# A nanobody on the strands and helices of a BFN domain

The surface covered by this nanobody lay on a BFN domain-containing protein from Nitrospirota. Valine, leucine and methionine side chains from the target's strands joined leucines and a tryptophan from its helical region to form a hydrophobic patch, bordered by polar and charged residues.

Target sequence: MEEHAPQTTEPLIQLEVNRVVEDSTTDTRIVVLTRADGASDLFMVWVGASEGEAIRRALDTSTTPRPMSHDLIKSFGEHLGVKMERAVLTDVKSSTYYATVFLENKGVVRTIDSRPSDAFALALRCRAPIYVTQDVWTRRSGQNLDAWLSKLETKNIGAQEV

Starting nanobody: QVQLVESGGGLVQAGGSLRLSCTASGRVSDIFFAAWFRQAPGKEREFLATVFWFLDSTYYMDSVKGRFTISRDKGKNTVYLQMDSLKPEDTAVYYCTAALGPSLAGAYWGQGTQVTVSS

Modelled complex:
Amino acid sequence: MEEHAPQTTEPLIQLEVNRVVEDSTTDTRIVVLTRADGASDLFMVWVGASEGEAIRRALDTSTTPRPMSHDLIKSFGEHLGVKMERAVLTDVKSSTYYATVFLENKGVVRTIDSRPSDAFALALRCRAPIYVTQDVWTRRSGQNLDAWLSKLETKNIGAQEV
Amino acid sequence: QVQLVESGGGLVQAGGSLRLSCTASGRVSDIFFAAWFRQAPGKEREFLATVFWFLDSTYYMDSVKGRFTISRDKGKNTVYLQMDSLKPEDTAVYYCTAALGPSLAGAYWGQGTQVTVSS
């Protein structure tokens, strides 16, 4: 866990998780994110089935008989006085997205590296905002859709986070 | 299930315009995207344009970008393909499809509508 809080000089675009879409032919899910400012552009992140389900449950505010892993992580933070401040998609390398979870405790902000799926699942449970950097948005919002569109020419569709 | 009914095809002179319609019925709230494809005799089916059902975001193949416009009417569960500046090479059977997920597996297809562009 880093002790130095990142500077907030880079523009951020706020996103909202809109839905989790199931692909009946693969064991994958698509997390569809939309811009909070109302723009019609989409941002899509492919995740595994269990990761997508964790996100879907948070979206639907569905409860389970026992707390799942993300519920437990939220509870740990709450009992230790830690607030999730935000999640940010900070980088993409070779089609792998990187997220950073920003945590606050007694005025000190710390960061944790995270898979996008875990960042989304926690942010939804903690009601923390989700962002993407302008750089990642510019490089990938269109490319995610272009890659998907090229597969609609009757080839396989889908990608996975790592 | 989703049922799709296409209409609006026909014969048109080169340079002319047509608007195709595709009306969806059944479990339409489950649609993830709708799209238009075409198939000329002896050729493979070709993707043209798509619209995401829940956001009206649209995307086009370069071959039709600027000439074709996909749109929808939420109130009528209808998807349109406005085709302008038509060329003889646009002659094909045009198909509407709707998918409940991010792939064409299990997608629903209309019966197709013939578009013929004469020189």
């Amino acid at each position: 866990m880093e002790e130095h809080a990142p500077q907030t000089t880079e523009p951020l675009i706020q996103l909202e998780v809109n839905r989790v879409v199931e692909d009946s032919t693969t064991d994958t899910r698509i997390v569809v994110l939309t811009r909070a400012d109302g723009a019609s552009d989409l941002f899509m992140v492919w995740v595994g089935a269990s990761e997508g389900e964790a996100i879907r449950r948070a979206l639907d505010t569905s409860t389970t008989p026992r707390p799942m892993s993300h519920d437990l992580i939220k509870s740990f933070g709450e009992h230790l006085g830690v607030k999730m401040e935000r999640a940010v998609l900070t980088d993409v390398k070779s089609s792998t997205y990187y997220a950073t979870v920003f945590l606050e405790n007694k005025g000190v902000v710390r960061t944790i590296d995270s898979r996008p799926s875990d960042a989304f699942a926690l942010a939804l449970r903690c009601r923390a905002p989700i962002y993407v950097t302008q750089d990642v948005w510019t490089r990938r919002s269109g490319q995610n859709l272009d890659a998907w569109l090229s597969k609609l020419e009757t080839k396989n569709i889908g990608a996975q986070e790592v | 299930q989703v049922q799709l009914v296409e209409s609006g095809g026909g014969l048109v002179q080169a340079g002319g315009s047509l608007r195709l319609s595709c009306t969806a019925s059944g479990r339409v709230s489950d649609i993830f995207f709708a799209a238009w494809f075409r198939q000329a005799p002896g050729k493979e089916r070709e993707f043209l344009a798509t619209v995401f059902w829940f956001l009206d975001s649209t995307y086009y193949m370069d071959s039709v970008k600027g000439r074709f416009t996909i749109s929808r009417d939420k109130g009528k569960n209808t998807v349109y393909l406005q085709m302008d500046s038509l060329k003889p090479e646009d002659t094909a059977v045009y198909y509407c499809t709707a998918a409940l997920g991010p792939s064409l597996a299990g997608a629903y297809w209309g019966q197709g509508t013939q578009v013929t562009v004469s020189s």

Every structure and binding outcome here came from computation, and none was measured. Residues are numbered sequentially along each chain, not by an antibody scheme. Each step was made on the best design so far, called the parent, and compared with it.

## CDR3 and the neighbouring loops

Step 1 made two CDR3 substitutions, A99S and P102G. A99 had no consistent contact, while P102 rested on target D23 and I30 and hydrogen-bonded through its backbone to W148.

The pair was predicted to boost binding greatly and was carried forward. G102 kept the bond to W148 and added a backbone-to-backbone hydrogen bond with target E22, whereas S99 still had no steady partner. Elsewhere, binder F32 reached target R19, and binder L55 reached target S40. Glycine has the backbone NH that proline lacks, and more freedom to orient it, which may explain the gain, although neither substitution was tested alone.

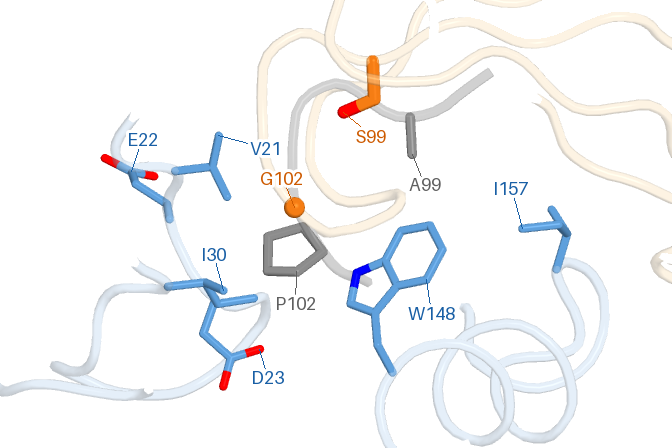
P102G and A99S near target E22, D23, I30 and W148, with old side chains in gray, new ones in orange and target residues in blue. In every panel, a dashed line is a polar contact in that particular model; the text follows the consensus of the predictions, so the two can differ.

Step 2 combined F32N, F54T, L55I and Y59I. On the target, F32 had touched R19, V21 and V32; F54 had touched N18, R19 and L42; L55 had met S40 and L42; and Y59 had met L145 and L149.

This variant underperformed badly in silico and could not be placed reliably on the target. Removing three aromatic rings probably cost too much hydrophobic packing, but no single substitution could be blamed.

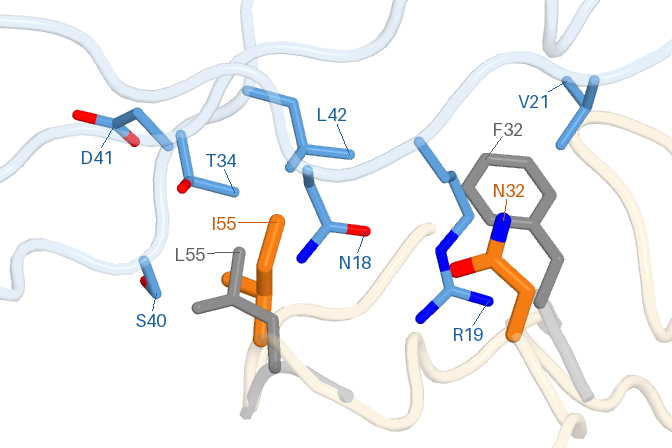
L55I and F32N, laid onto the parent's pose, near target R19, V21, S40 and L42.

Step 3 made S103G in CDR3, where the serine lay against target S24.

The substitution was computed to be strongly unfavorable. G103 no longer rested on S24 and only grazed target L152. Besides losing that contact, a third consecutive glycine may have left the loop too flexible.

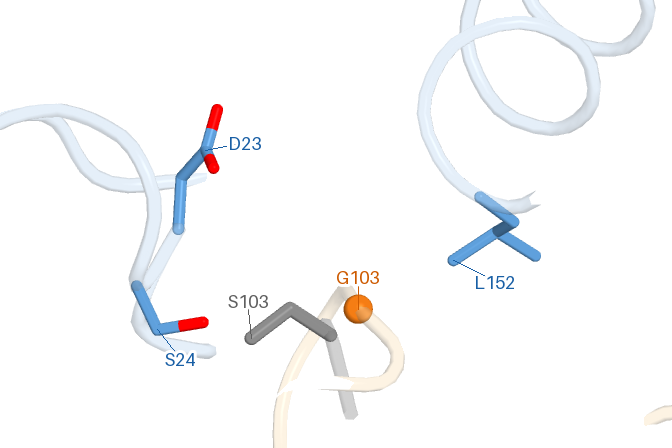
S103G with target D23, S24 and L152.

## Binder positions 52 and 32

Step 4 introduced F52W in CDR2. The phenylalanine bridged the target's strand residues L42 and M44 and its helical residues L145 and W148.

Tryptophan was predicted to diminish binding sharply. It touched the same residues, and binder L55 even gained target T34, so the contacts did not explain the loss. The larger ring may have fitted the space less well.

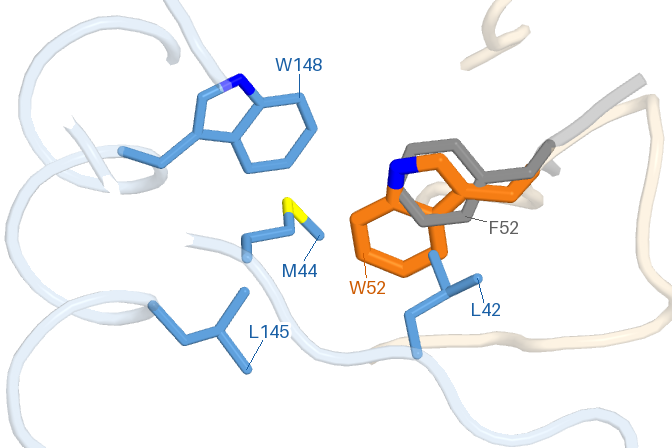
F52W among target L42, M44, L145 and W148.

Step 5 paired F32V with F52L, replacing the ring on target R19, V21 and V32 and the ring on target L42, M44, L145 and W148.

Together they were predicted to be very harmful, and no dependable binding pose emerged. Valine and leucine are hydrophobic but smaller and branched, so they plausibly could not reproduce the packing of two flat rings.

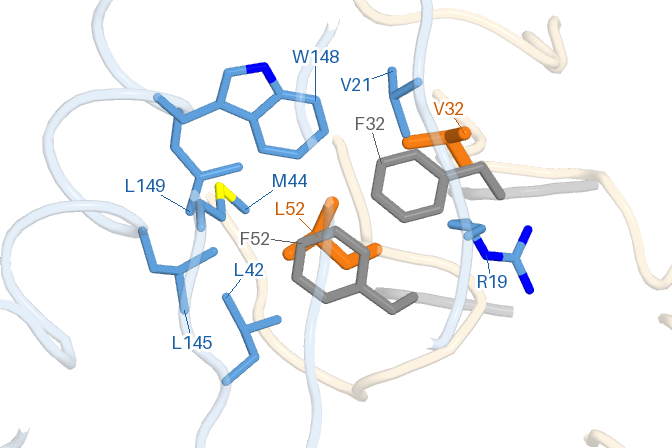
F52L and F32V near target R19, V21, L42, M44 and W148.

In step 6, F32L accompanied S103G. The parent's F32 covered target R19, V21 and V32, and its S103 met target S24.

In silico, the variant underperformed by a wide margin, leaving its position on the target uncertain. Because S103G had already been very unfavorable alone, this said little about leucine at position 32.

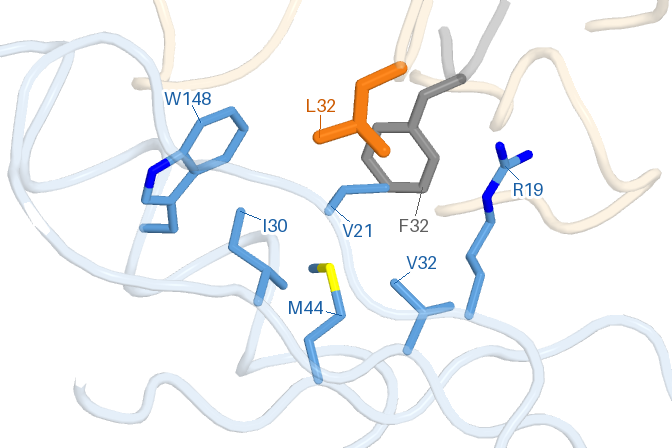
F32L near target R19, V21, V32 and W148.

## The rim of the interface

Step 7 made L100K in CDR3, at a leucine that only brushed target V21.

Lysine was predicted to be helpful, and it joined A99S and P102G in the parent. K100 brushed V21 just as lightly, so the contacts offered no explanation. A charged side chain may simply have suited a position so little involved in the interface.

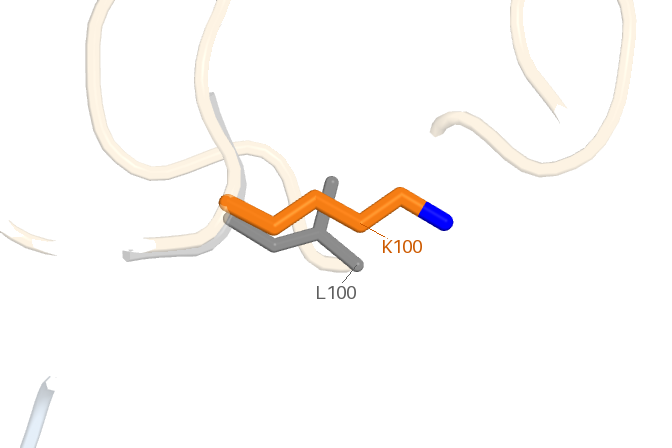
L100K, with no target residue close enough to be drawn.

Step 8 brought together I31L, L55I, S57R and G106S. I31 grazed target R19, L55 lay on target T34, S40 and L42, and S57 hydrogen-bonded to the S40 backbone. G106 had no steady partner.

The set outperformed the parent in silico, and all four substitutions were kept. R57 formed a salt bridge with target D41, I55 settled against D41 and L42, and the L31 backbone hydrogen-bonded to R19. S106 made no lasting contact, while binder F32 gained target W148. Pairing a long, positive side chain with an acidic loop residue was a plausible source of the gain, though its share could not be separated.

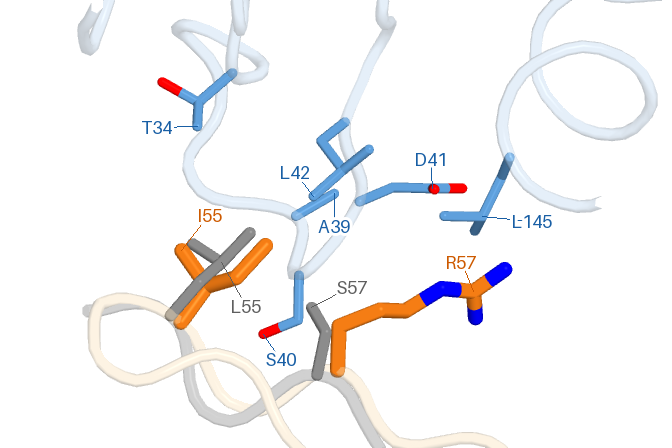
L55I and S57R near target T34, S40, D41 and L42.

Step 9 tried I55R, R57A, G101S and G102P. I55 sat on target D41 and L42, and R57 paired with D41. G101 skimmed target V21 and E22, while the G102 backbone bonded to E22 and W148.

The combination was computed to be highly unfavorable, with no trustworthy pose. Alanine cannot form a salt bridge and proline cannot donate a backbone hydrogen bond, so polar anchors may have been lost in both loops.

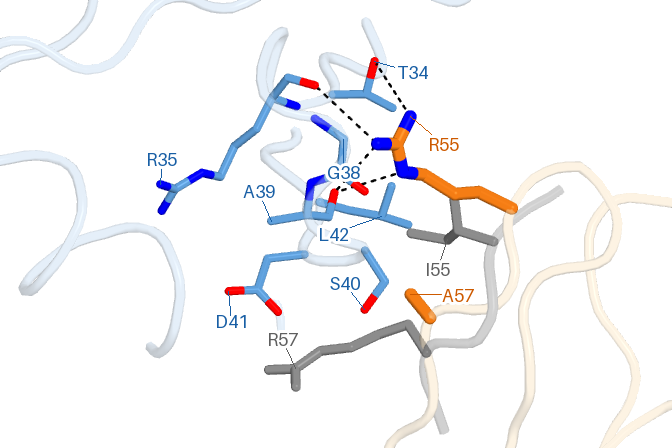
I55R and R57A near target T34, S40, D41 and L42.

## In and around the aromatic centre

Step 10 added a hydroxyl to each of two rings through F33Y and F52Y. F33 lay on target W148 and L152, and F52 on target L42, M44, L145 and W148.

Predicted binding was greatly diminished, and the complex could not be modelled with confidence. Burying a hydroxyl without a hydrogen-bond partner is costly, which may have mattered at either of these hydrophobic sites.

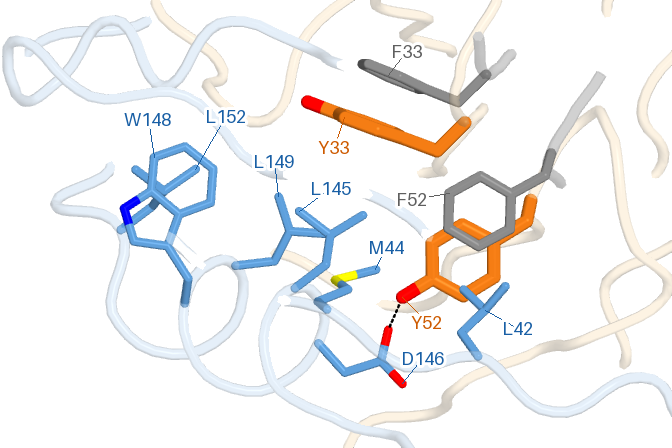
F52Y and F33Y near target L42, M44, W148 and L152.

Step 11 combined F52L with R57A, replacing that same ring between strand and helix along with the arginine paired to target D41.

The variant underperformed in silico, though less severely than the previous one. L52 kept target L42 and W148 but lost M44 and L145. A57 merely grazed target S40, and binder I55 lost D41. Thinner packing, the missing salt bridge or both could have been responsible.

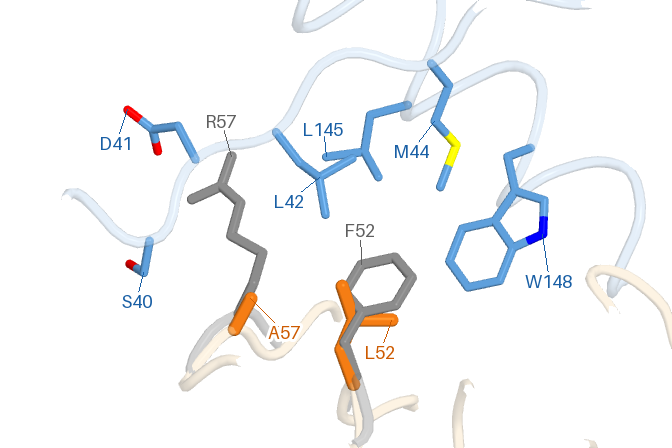
F52L and R57A with target D41, L42, M44, L145 and W148.

Step 12 made F32Y alone in CDR1, where the phenylalanine now touched target R19, V21, V32 and W148.

This small change was predicted to be very harmful. Y32 retained the same partners, so the contacts did not reveal why. The likeliest inference was that the largely nonpolar site accommodated the hydroxyl poorly.

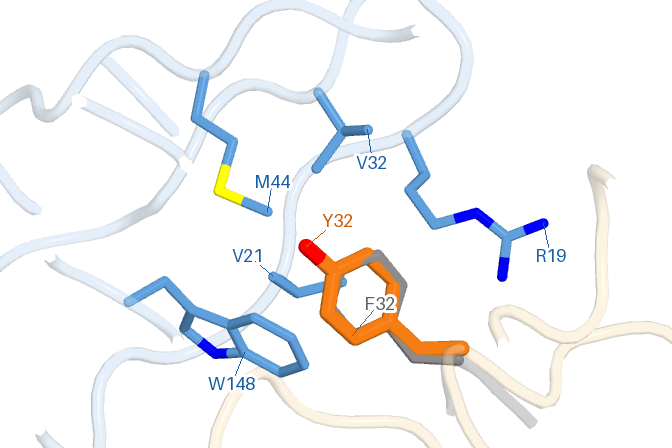
F32Y among target R19, V21, V32, M44 and W148.

Step 13 grouped D30E, L31S, F32Y and F52H. D30 lightly touched target R19, and the L31 backbone bonded to it. F32 and F52 covered their respective parts of the strands, and both met target W148.

The group was computed to be far less favorable than the parent and yielded no reliable pose. F32Y alone could have accounted for that, although a polar histidine among hydrophobic neighbours may have added to it.

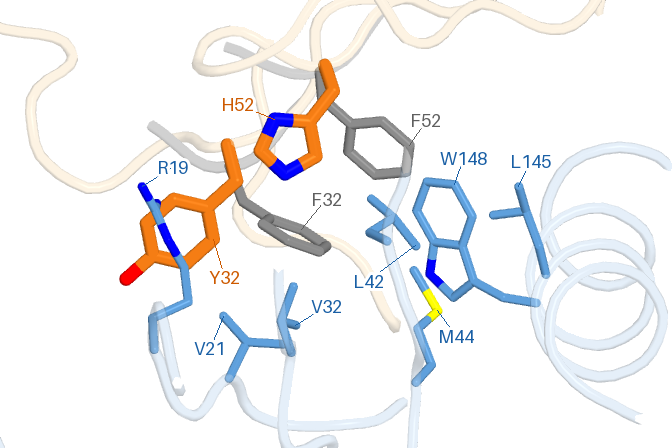
F32Y and F52H, laid onto the parent's pose, near target V21, V32, L42, M44 and W148.

Step 14 made L31I, F52L, G102P and A105K. Backbone hydrogen bonds linked L31 to target R19, and G102 to target E22 and W148. F52 occupied its hydrophobic site, and A105 had no stable contact.

These substitutions were predicted to diminish binding steeply, and the binder's placement became uncertain. Proline at 102 may have prevented the E22 bond while leucine underfilled the site at 52, but the effects were not separable.

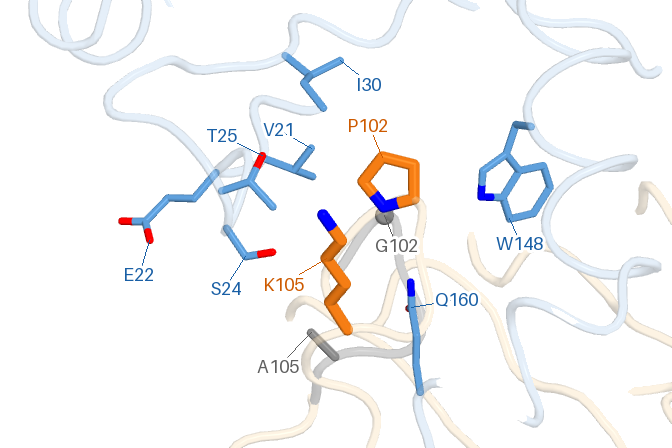
G102P and A105K near target E22, S24, T25 and W148.

Step 15 introduced F54L in CDR2. The ring spread across the target's strand residues N18, R19, V32 and T34.

Leucine heavily underperformed phenylalanine in silico. It kept N18 and T34 but lost R19 and V32, suggesting that a broad, flat side chain was needed to span this face.

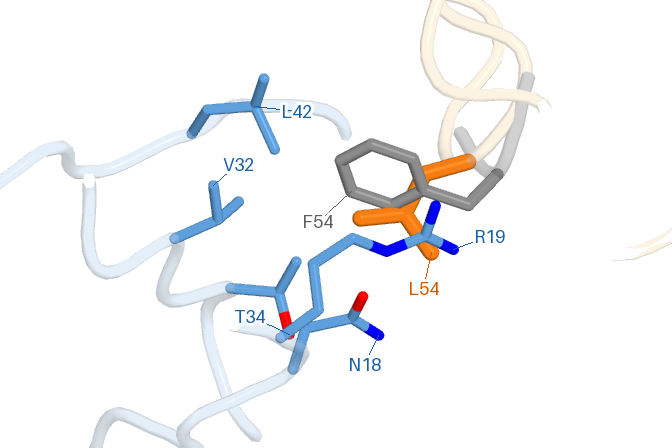
F54L with target N18, R19, V32, T34 and L42.

## The interface as a whole

The best design came from step 8 and far outperformed the starting nanobody in silico, with a confidently predicted interface. It carried I31L, L55I, S57R, A99S, L100K, P102G and G106S.

Final nanobody: QVQLVESGGGLVQAGGSLRLSCTASGRVSDLFFAAWFRQAPGKEREFLATVFWFIDRTYYMDSVKGRFTISRDKGKNTVYLQMDSLKPEDTAVYYCTASKGGSLASAYWGQGTQVTVSS

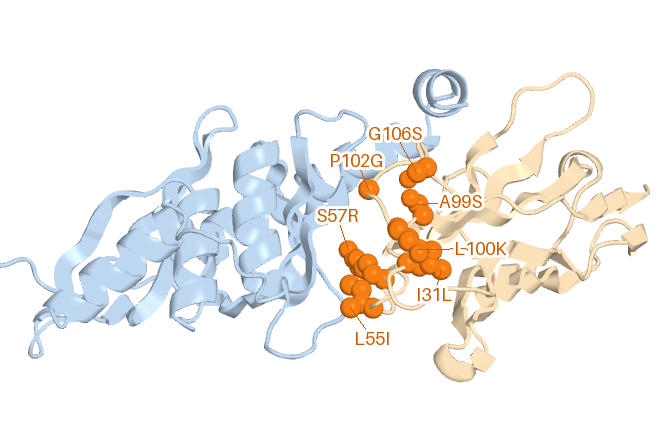
The final complex, with the target in pale blue, the binder in pale orange and side chains that differ from the start as orange spheres.

The predictions favored phenylalanines at the centre of the binder's interface: F32 and F54 on the target's strands, F52 between strand and helix, and F33 on target W148 and L152. Single substitutions supported this at 32, 52 and 54, whereas 33 was changed only in combination. Binder F47, T50, Y59, M61 and L104 extended the cover over the helical region, but were not individually tested.

Around that centre, the predictions favored a positive side chain at 57 facing target D41, glycine at 102 with its backbone bonded to target E22, and aliphatic residues at 31 and 55, although these preferences rested on combined substitutions. Lysine over leucine at 100 and serine over glycine at 103 each had direct support.

The changes to avoid, by these predictions, were shrinking or enlarging the central rings, adding polar groups to them, and stripping the side chain from 103. The modelled target favored closely fitting nonpolar rings in the middle, with a salt bridge and backbone hydrogen bonds at the rim.